Researcher: The target is a bacterial ester cyclase, with this sequence: MKSNKEIVIDYSKAVWGDRNLSVIDQLVAQDAKIHSPFNTVQGSETMRGIVEKWLAAFPDLAITWEEFIAEGSRVVSRWSAIGTHLGGFFDTKPTYREVRYSGVTIYHLEKGKIVDYRALVDMHAILSQLEEYDSIESALES

The starting minibinder is: GGITRRQAVTVLGLAYNLRQLLMLENPDEEETKQEVLDFAVKQLRERGASEKQIERFEKFYWELMQ

Backbone model:
């Protein structure tokens, strides 16, 4: 029987490494609470949409899993990431810049499924490395 | 006058980082949206944003946070 740590490691590799998003439907509860950098949403289907947006913006996204710490029903991953801004990222046009950033994700599992997912992502690192942010520019310049 | 595109992007990045920390401690989305906006406006003013630029940022911010 897989530990909670093993479940999260397997989830991480499958989703972010192998781009196997069907694992989200298997391991994230349908009513899971998802705390993204931008909003709090609910459900495995919404989680799939969030992952798809990141991979569309940074198709070559590569995550290094620096450590996993587990206790009871909770797992924490600390990670770093590198990607090239090749697709839309919210209201930005692609900048073609390489970005490097890091974060921590906190998982709460029940009966082998993720029921609460909280990503703390260094958004300042990402956005400061992008040369242009068109929608902000448009909002500020007229 | 006013601020540059890079300065605005920096402020938005700081705002998202602040949002994440506030939501960790106090998960009230509406209160957090207002606190984050107040912080961002302060940062824009400190960087020399005009009132016109700030008003446009505020409109964009609320559209983004729908």
């Amino acid at each position: 029987m897989k530990s909670n740590k093993e479940i999260v490691i397997d989830y991480s590799k499958a989703v972010w490494g192998d781009r196997n998003l069907s694992v989200i439907d298997q391991l994230v509860a349908q009513d899971a609470k998802i705390h993204s950098p931008f909003n709090t949403v609910q459900g495995s289907e919404t989680m799939r949409g969030i992952v798809e947006k990141w991979l569309a913006a940074f198709p070559d996204l590569a995550i290094t899993w620096e450590e996993f710490i587990a206790e009871g029903s909770r797992v924490v991953s600390r990670w770093s990431a590198i990607g090239t801004h090749l697709g839309g990222f919210f209201d930005t046009k692609p900048t073609y810049r390489e970005v490097r950033y890091s974060g921590v994700t906190i998982y709460h599992l029940e009966k082998g499924k993720i029921v609460d997912y909280r990503a703390l992502v260094d958004m300042h690192a990402i956005l400061s490395q992008l040369e242009e942010y068109d929608s902000i520019e448009s909002a500020l310049e007229s | 006058g006013g601020i540059t595109r890079r300065q605005a992007v920096t402020v938005l990045g700081l705002a998202y980082n602040l949002r994440q920390l506030l939501m960790l401690e106090n998960p009230d989305e509406e209160e957090t949206k207002q606190e984050v906006l107040d912080f961002a406006v302060k940062q824009l003013r400190e960087r020399g944003a005009s009132e016109k630029q700030i008003e446009r940022f505020e409109k964009f911010y609320w559209e983004l946070m729908q």

Modeller: Every structure and every effect on binding described here comes from computation, not from measurement.

Researcher: The first design changes Q to N at position 20 and M to G at position 23. The binder's Q20 rests against the target's P37 and L120 and hydrogen-bonds to its V121 backbone, while M23 only grazes target T40 and R118. How does it fare?

Modeller: It ranks far worse than the start, with no reliable placement on the target. Asparagine may be too short to reach that backbone, and glycine may loosen the first helix, but their effects cannot be separated.

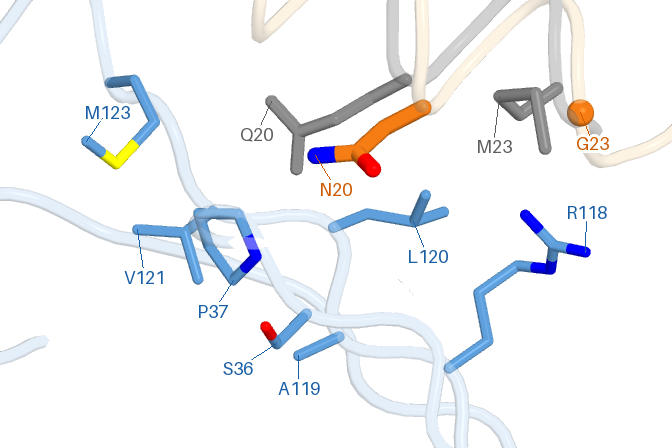
Q to N at position 20 and M to G at position 23 (old side chains gray, new orange), near target P37, R118, L120 and V121 (blue). Throughout, dashed lines are the polar contacts of just the one model drawn; a bond that most other predictions lack is treated as absent in the text.

Researcher: What about Y to T at position 16 with Q to M at position 20? The tyrosine lies against target F38, M123 and L127.

Modeller: The pair is expected to hurt, and the bound arrangement is uncertain. Methionine cannot reproduce glutamine's hydrogen bonding, and threonine probably covers too little of that hydrophobic patch.

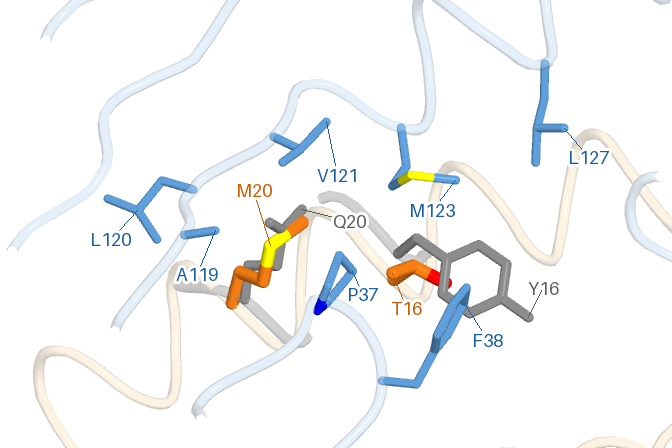
Y to T at position 16 and Q to M at position 20, near target F38, V121 and M123.

Researcher: Next is L to Q at position 24, where leucine touches the target's R118 and L120.

Modeller: That ranks worse, and no clear binding position emerges. A polar amide is probably a poor partner for the target's leucine and the hydrocarbon stem of its arginine.

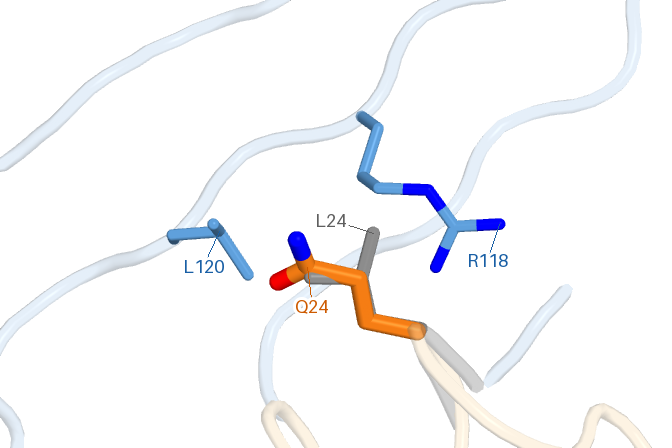
L to Q at position 24, beside target R118 and L120.

Researcher: And N to E at position 17? The asparagine hydrogen-bonds to target D122 and the backbone of M123 and H124.

Modeller: It is predicted to be very harmful, leaving no dependable model of the complex. Glutamate is longer, lacks the amide's hydrogen-bond donor and would probably be repelled by the target's D122.

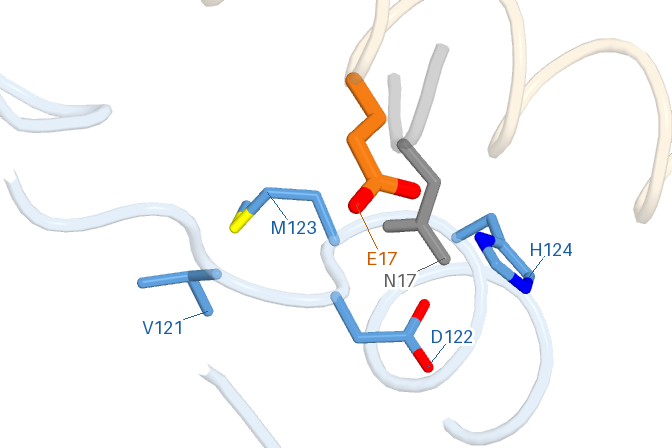
N to E at position 17, beside target D122, M123 and H124.

Researcher: Still from the start, take R to Y at position 19. Arginine hydrogen-bonds to the target backbone at S36, P37 and F38, and leans on F38 and N39.

Modeller: This ranks far better and becomes the best design so far. Tyrosine lies against target P37, F38 and N39. Elsewhere, the binder's N26 and M23 backbone gain hydrogen bonds to target R118, and its E29 meets target N39. The rigid ring may seat the binder better than flexible arginine does.

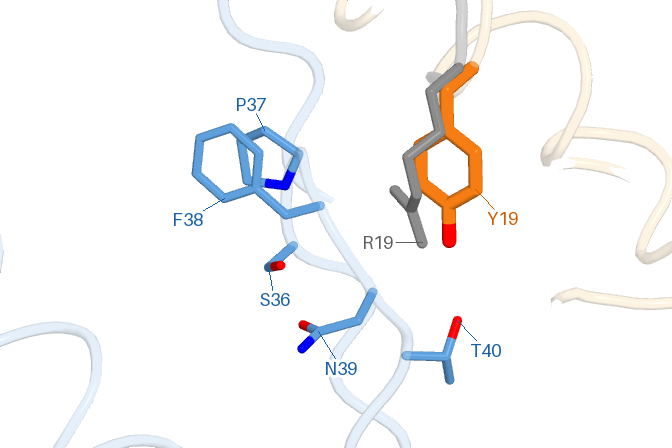
R to Y at position 19, beside target P37, F38 and N39.

Researcher: Keeping Y19, what happens with L to Y at position 12 and G to L at position 13? The leucine contacts target L127, and the glycine just brushes target M123, H124 and L127.

Modeller: The design ranks far worse and cannot be placed with confidence. Glycine may let the helix approach closely where leucine would collide, though the tyrosine could also be responsible.

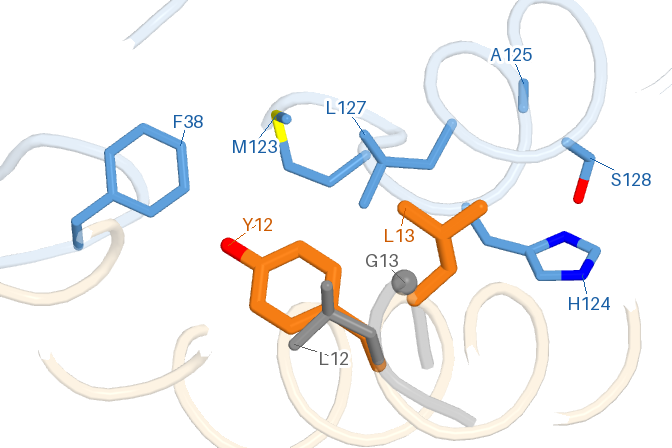
L to Y at position 12 and G to L at position 13, overlaid on the earlier design's pose near target M123, H124 and L127.

Researcher: In the second helix, the binder's E29 touches target N39 and T40 and hydrogen-bonds to the T40 backbone. What does E to Y at position 29 do?

Modeller: It is expected to hurt badly. Tyrosine finds no lasting contact, binder N26 loses its bond to target R118, and binder K33 and Q66 lose hold of target N39. The glutamate seems to anchor this edge of the interface.

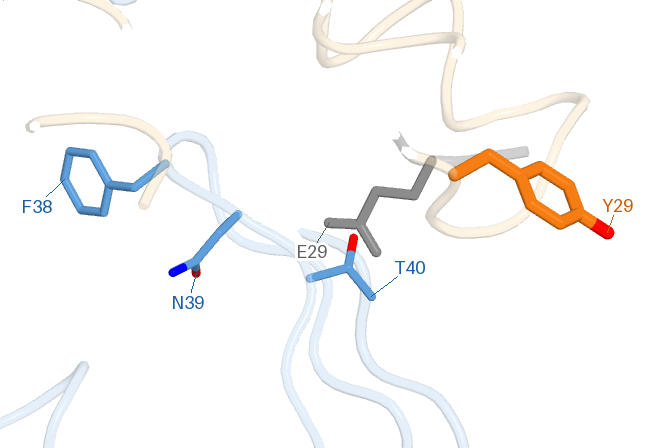
E to Y at position 29, near target N39 and T40.

Researcher: How about L to W at position 24, replacing the leucine against target R118 and L120?

Modeller: It ranks worse. Tryptophan keeps those partners and also reaches target I106, so the contacts do not explain the drop.

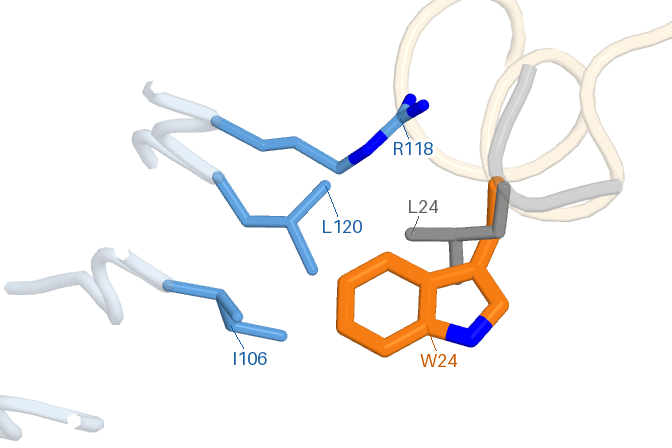
L to W at position 24, beside target I106, R118 and L120.

Researcher: Suppose N to E at position 17 comes with Q to L at position 20. Here the asparagine bonds to target D122 and the M123 backbone, and the glutamine to the target's V121 backbone.

Modeller: Together they are predicted to be very harmful, and the binder's placement is unresolved. That fits the earlier result for glutamate alone, so leucine's share is unknown, although its side chain cannot hydrogen-bond.

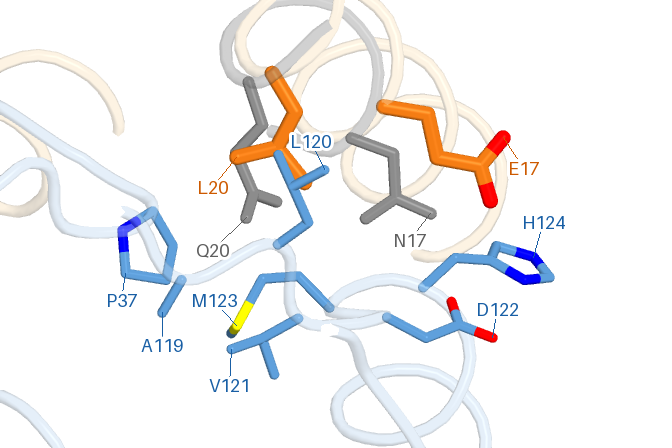
N to E at position 17 and Q to L at position 20, overlaid on the earlier design's pose near target V121, D122 and M123.

Researcher: Now M to Y at position 23, with L to F at position 64 in the third helix. The methionine's backbone bonds to target R118, and the leucine sits against target F38 and F90.

Modeller: This ranks far worse. The new tyrosine meets target H35 and R118 and hydrogen-bonds to T40, while phenylalanine keeps leucine's partners. However, binder Y19 loses target N39, and binder N26 loses target R118. Added bulk at either position may shift the binder.

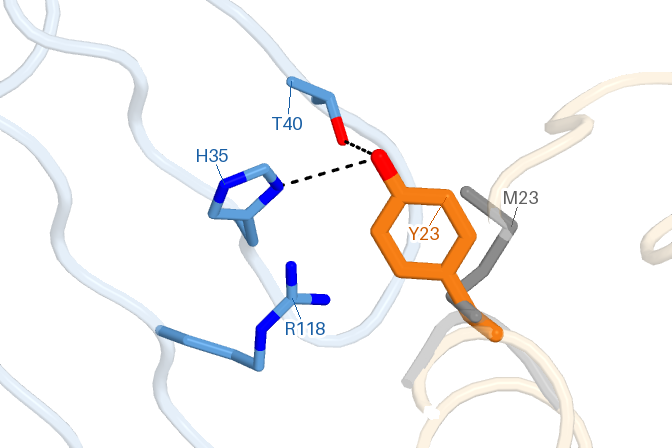
M to Y at position 23, beside target H35, T40 and R118.

Researcher: What of V to L at position 9 and T to D at position 10? Valine contacts target L127 and E131, while threonine hardly reaches target H124 and S128.

Modeller: The pair is expected to help, and both join Y19 in the best design so far. Leucine stays against target L127, and aspartate hydrogen-bonds to target H124. That bond or leucine's greater preference for helices could explain the gain.

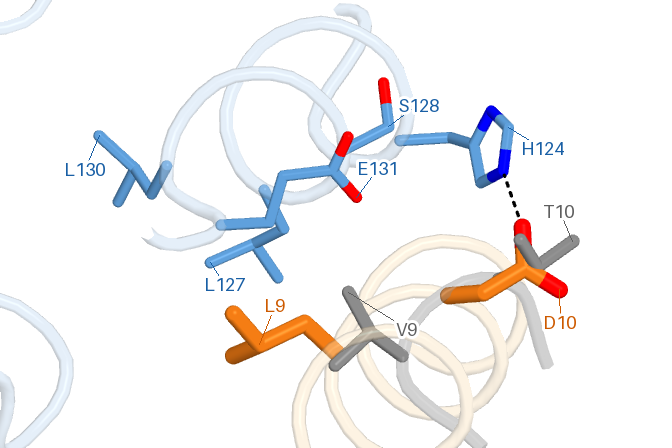
V to L at position 9 and T to D at position 10, near target H124, L127 and E131.

Researcher: From there, consider Y to W at position 16 and F to D at position 60. The tyrosine covers target F38, M123 and L127, and the phenylalanine skims target D91.

Modeller: That combination ranks far worse. Tryptophan adds contact with target F90, but aspartate puts a negative charge close to target D91. Binder L9 also loses target L127, and binder L64 loses target F38. Repulsion, crowding or both may be at work.

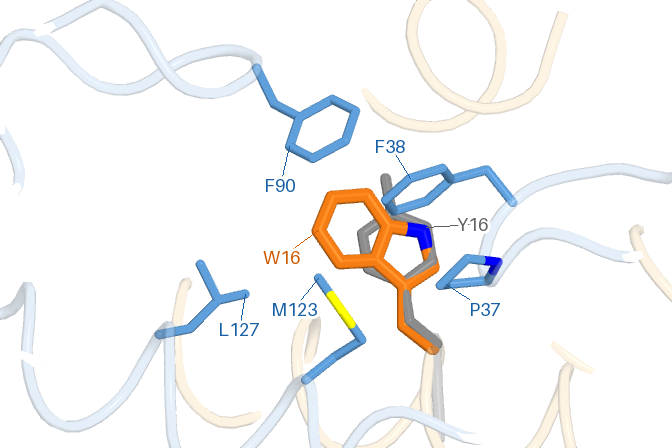
Y to W at position 16, beside target F38, F90, M123 and L127.

Researcher: And Q to V at position 20 with M to L at position 23? The glutamine bonds to the target's V121 backbone, and the methionine's own backbone to target R118.

Modeller: These are expected to hurt greatly, and no trustworthy complex emerges. Valine cannot replace the amide's bond and suits helices poorly, a plausible cause, though leucine may contribute.

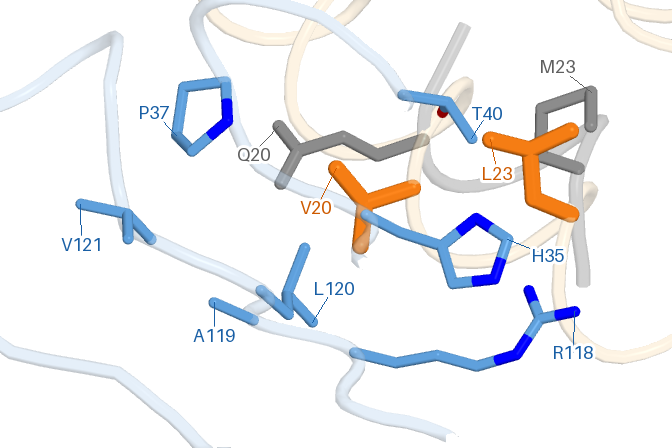
Q to V at position 20 and M to L at position 23, near target P37, R118 and V121.

Researcher: Take L to K at position 12 and F to Y at position 60. The leucine rests on target L127, and the phenylalanine only grazes target D91.

Modeller: They are predicted to be harmless, ranking about the same, and are not carried forward. Lysine still touches target L127 and forms a salt bridge with D91, which the new tyrosine also contacts. Binder Y19 gains a bond to the target's N39 backbone. Perhaps these polar contacts merely repay the cost of displacing water.

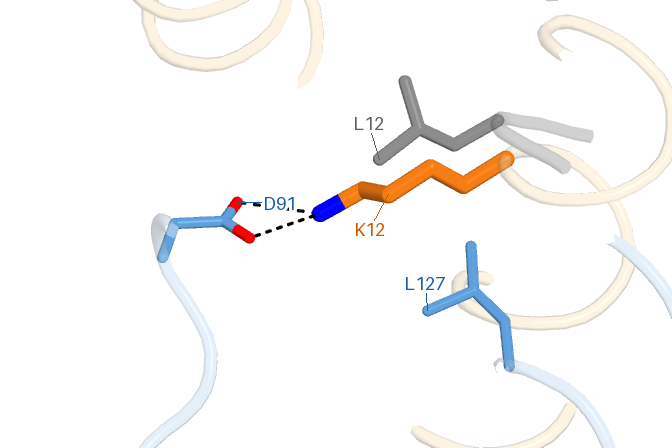
L to K at position 12, beside target D91 and L127.

Researcher: What about E to S at position 29, where glutamate holds target N39 and T40?

Modeller: The substitution ranks worse, even though binder L9 picks up target E131. Serine makes no persistent contact, probably being too short to reach the target's T40 backbone.

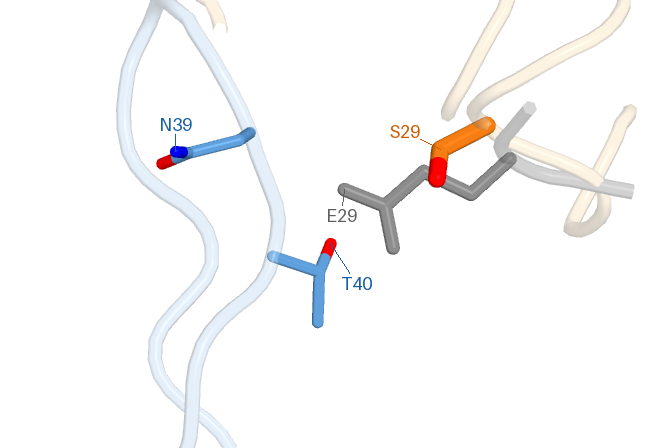
E to S at position 29, near target N39 and T40.

Researcher: Next come Y to L at position 16 and F to W at position 39. The tyrosine lies on target F38, M123 and L127, while the binder's F39 has no regular contact with the target.

Modeller: This is predicted to be helpful and becomes the best design so far. Leucine keeps target F38 and M123, and tryptophan likewise stays off the interface. Leucine may fit more comfortably, or tryptophan may steady the binder's fold; the contacts do not settle it.

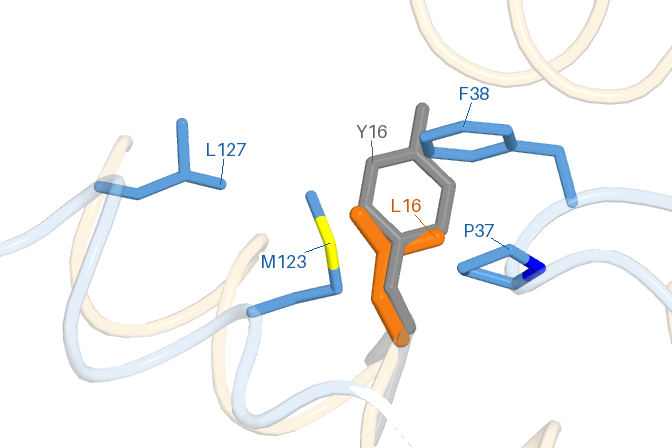
Y to L at position 16, near target F38, M123 and L127.

Researcher: With both retained, how do Q to I at position 20 and F to Y at position 60 fare? Glutamine still engages target P37, L120 and V121, and phenylalanine now rests on target F90.

Modeller: The design ranks far worse, without a convincing bound position. Tyrosine at position 60 was tolerated in an earlier pair, so suspicion falls on losing glutamine's hydrogen bond.

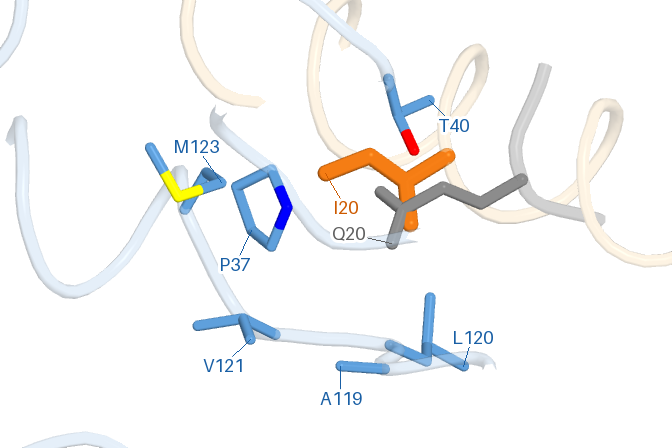
Q to I at position 20, near target P37, L120 and V121.

Researcher: And L to Y at position 24 with E to I at position 29? Leucine touches target R118 and L120, and glutamate target N39 and T40.

Modeller: Expect these to hurt. Tyrosine keeps only target R118, and isoleucine touches target T40 without the backbone hydrogen bond. Either loss could account for it, despite a new bond from binder K33 to target N39.

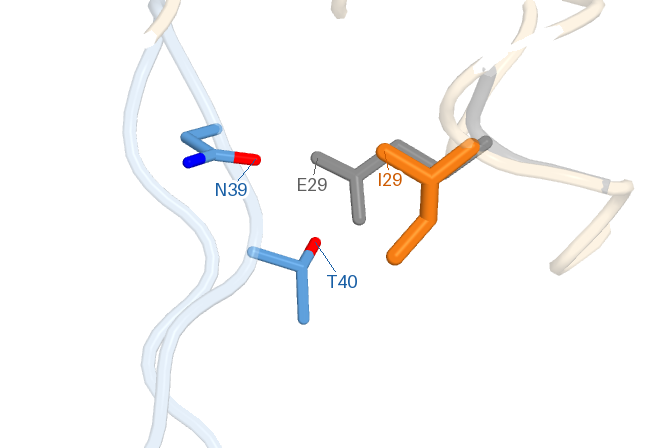
E to I at position 29, beside target N39 and T40.

Researcher: Which design is best overall?

Modeller: The one combining V to L at position 9, T to D at position 10, Y to L at position 16, R to Y at position 19 and F to W at position 39. It ranks far better than the start, with a confidently predicted interface. Its sequence is: GGITRRQALDVLGLALNLYQLLMLENPDEEETKQEVLDWAVKQLRERGASEKQIERFEKFYWELMQ

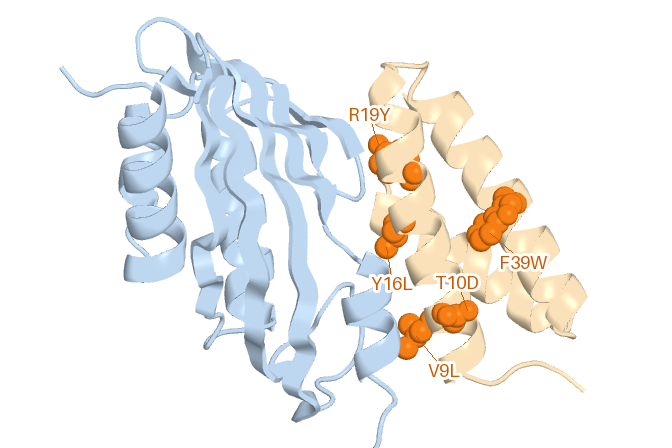
The final complex, with the target pale blue, the binder pale orange and side chains that differ from the start as orange spheres.

Researcher: So what does this target want from a binder?

Modeller: The predictions favor a first helix that combines hydrophobic packing with well-placed amides. Tyrosine at position 19, against target P37, F38 and N39, is the clearest gain. Binder N17 bonds to target D122 and the M123 backbone, and binder Q20 to the target's V121 backbone. Every design replacing Q20 ranks lower, although each carries another substitution.

Around these, the predictions favor leucine at position 24 against target R118 and L120, and glutamate at position 29 reaching the target's T40 backbone. Binder leucines 9, 12 and 16 cover target L127, M123 and F38, binder D10 bonds to target H124, and binder F60 and L64 meet target F90. Support for the binder's L9, D10, L16 and W39 comes only from paired substitutions.

The predictions disfavor glutamate at position 17, polar or aromatic replacements at 24, and side chains at 29 that give up the backbone bond. Less certainly, they argue against extra bulk at 13 or 23 and a negative charge at 60. New contacts alone do not ensure a better rank, particularly when existing ones are lost.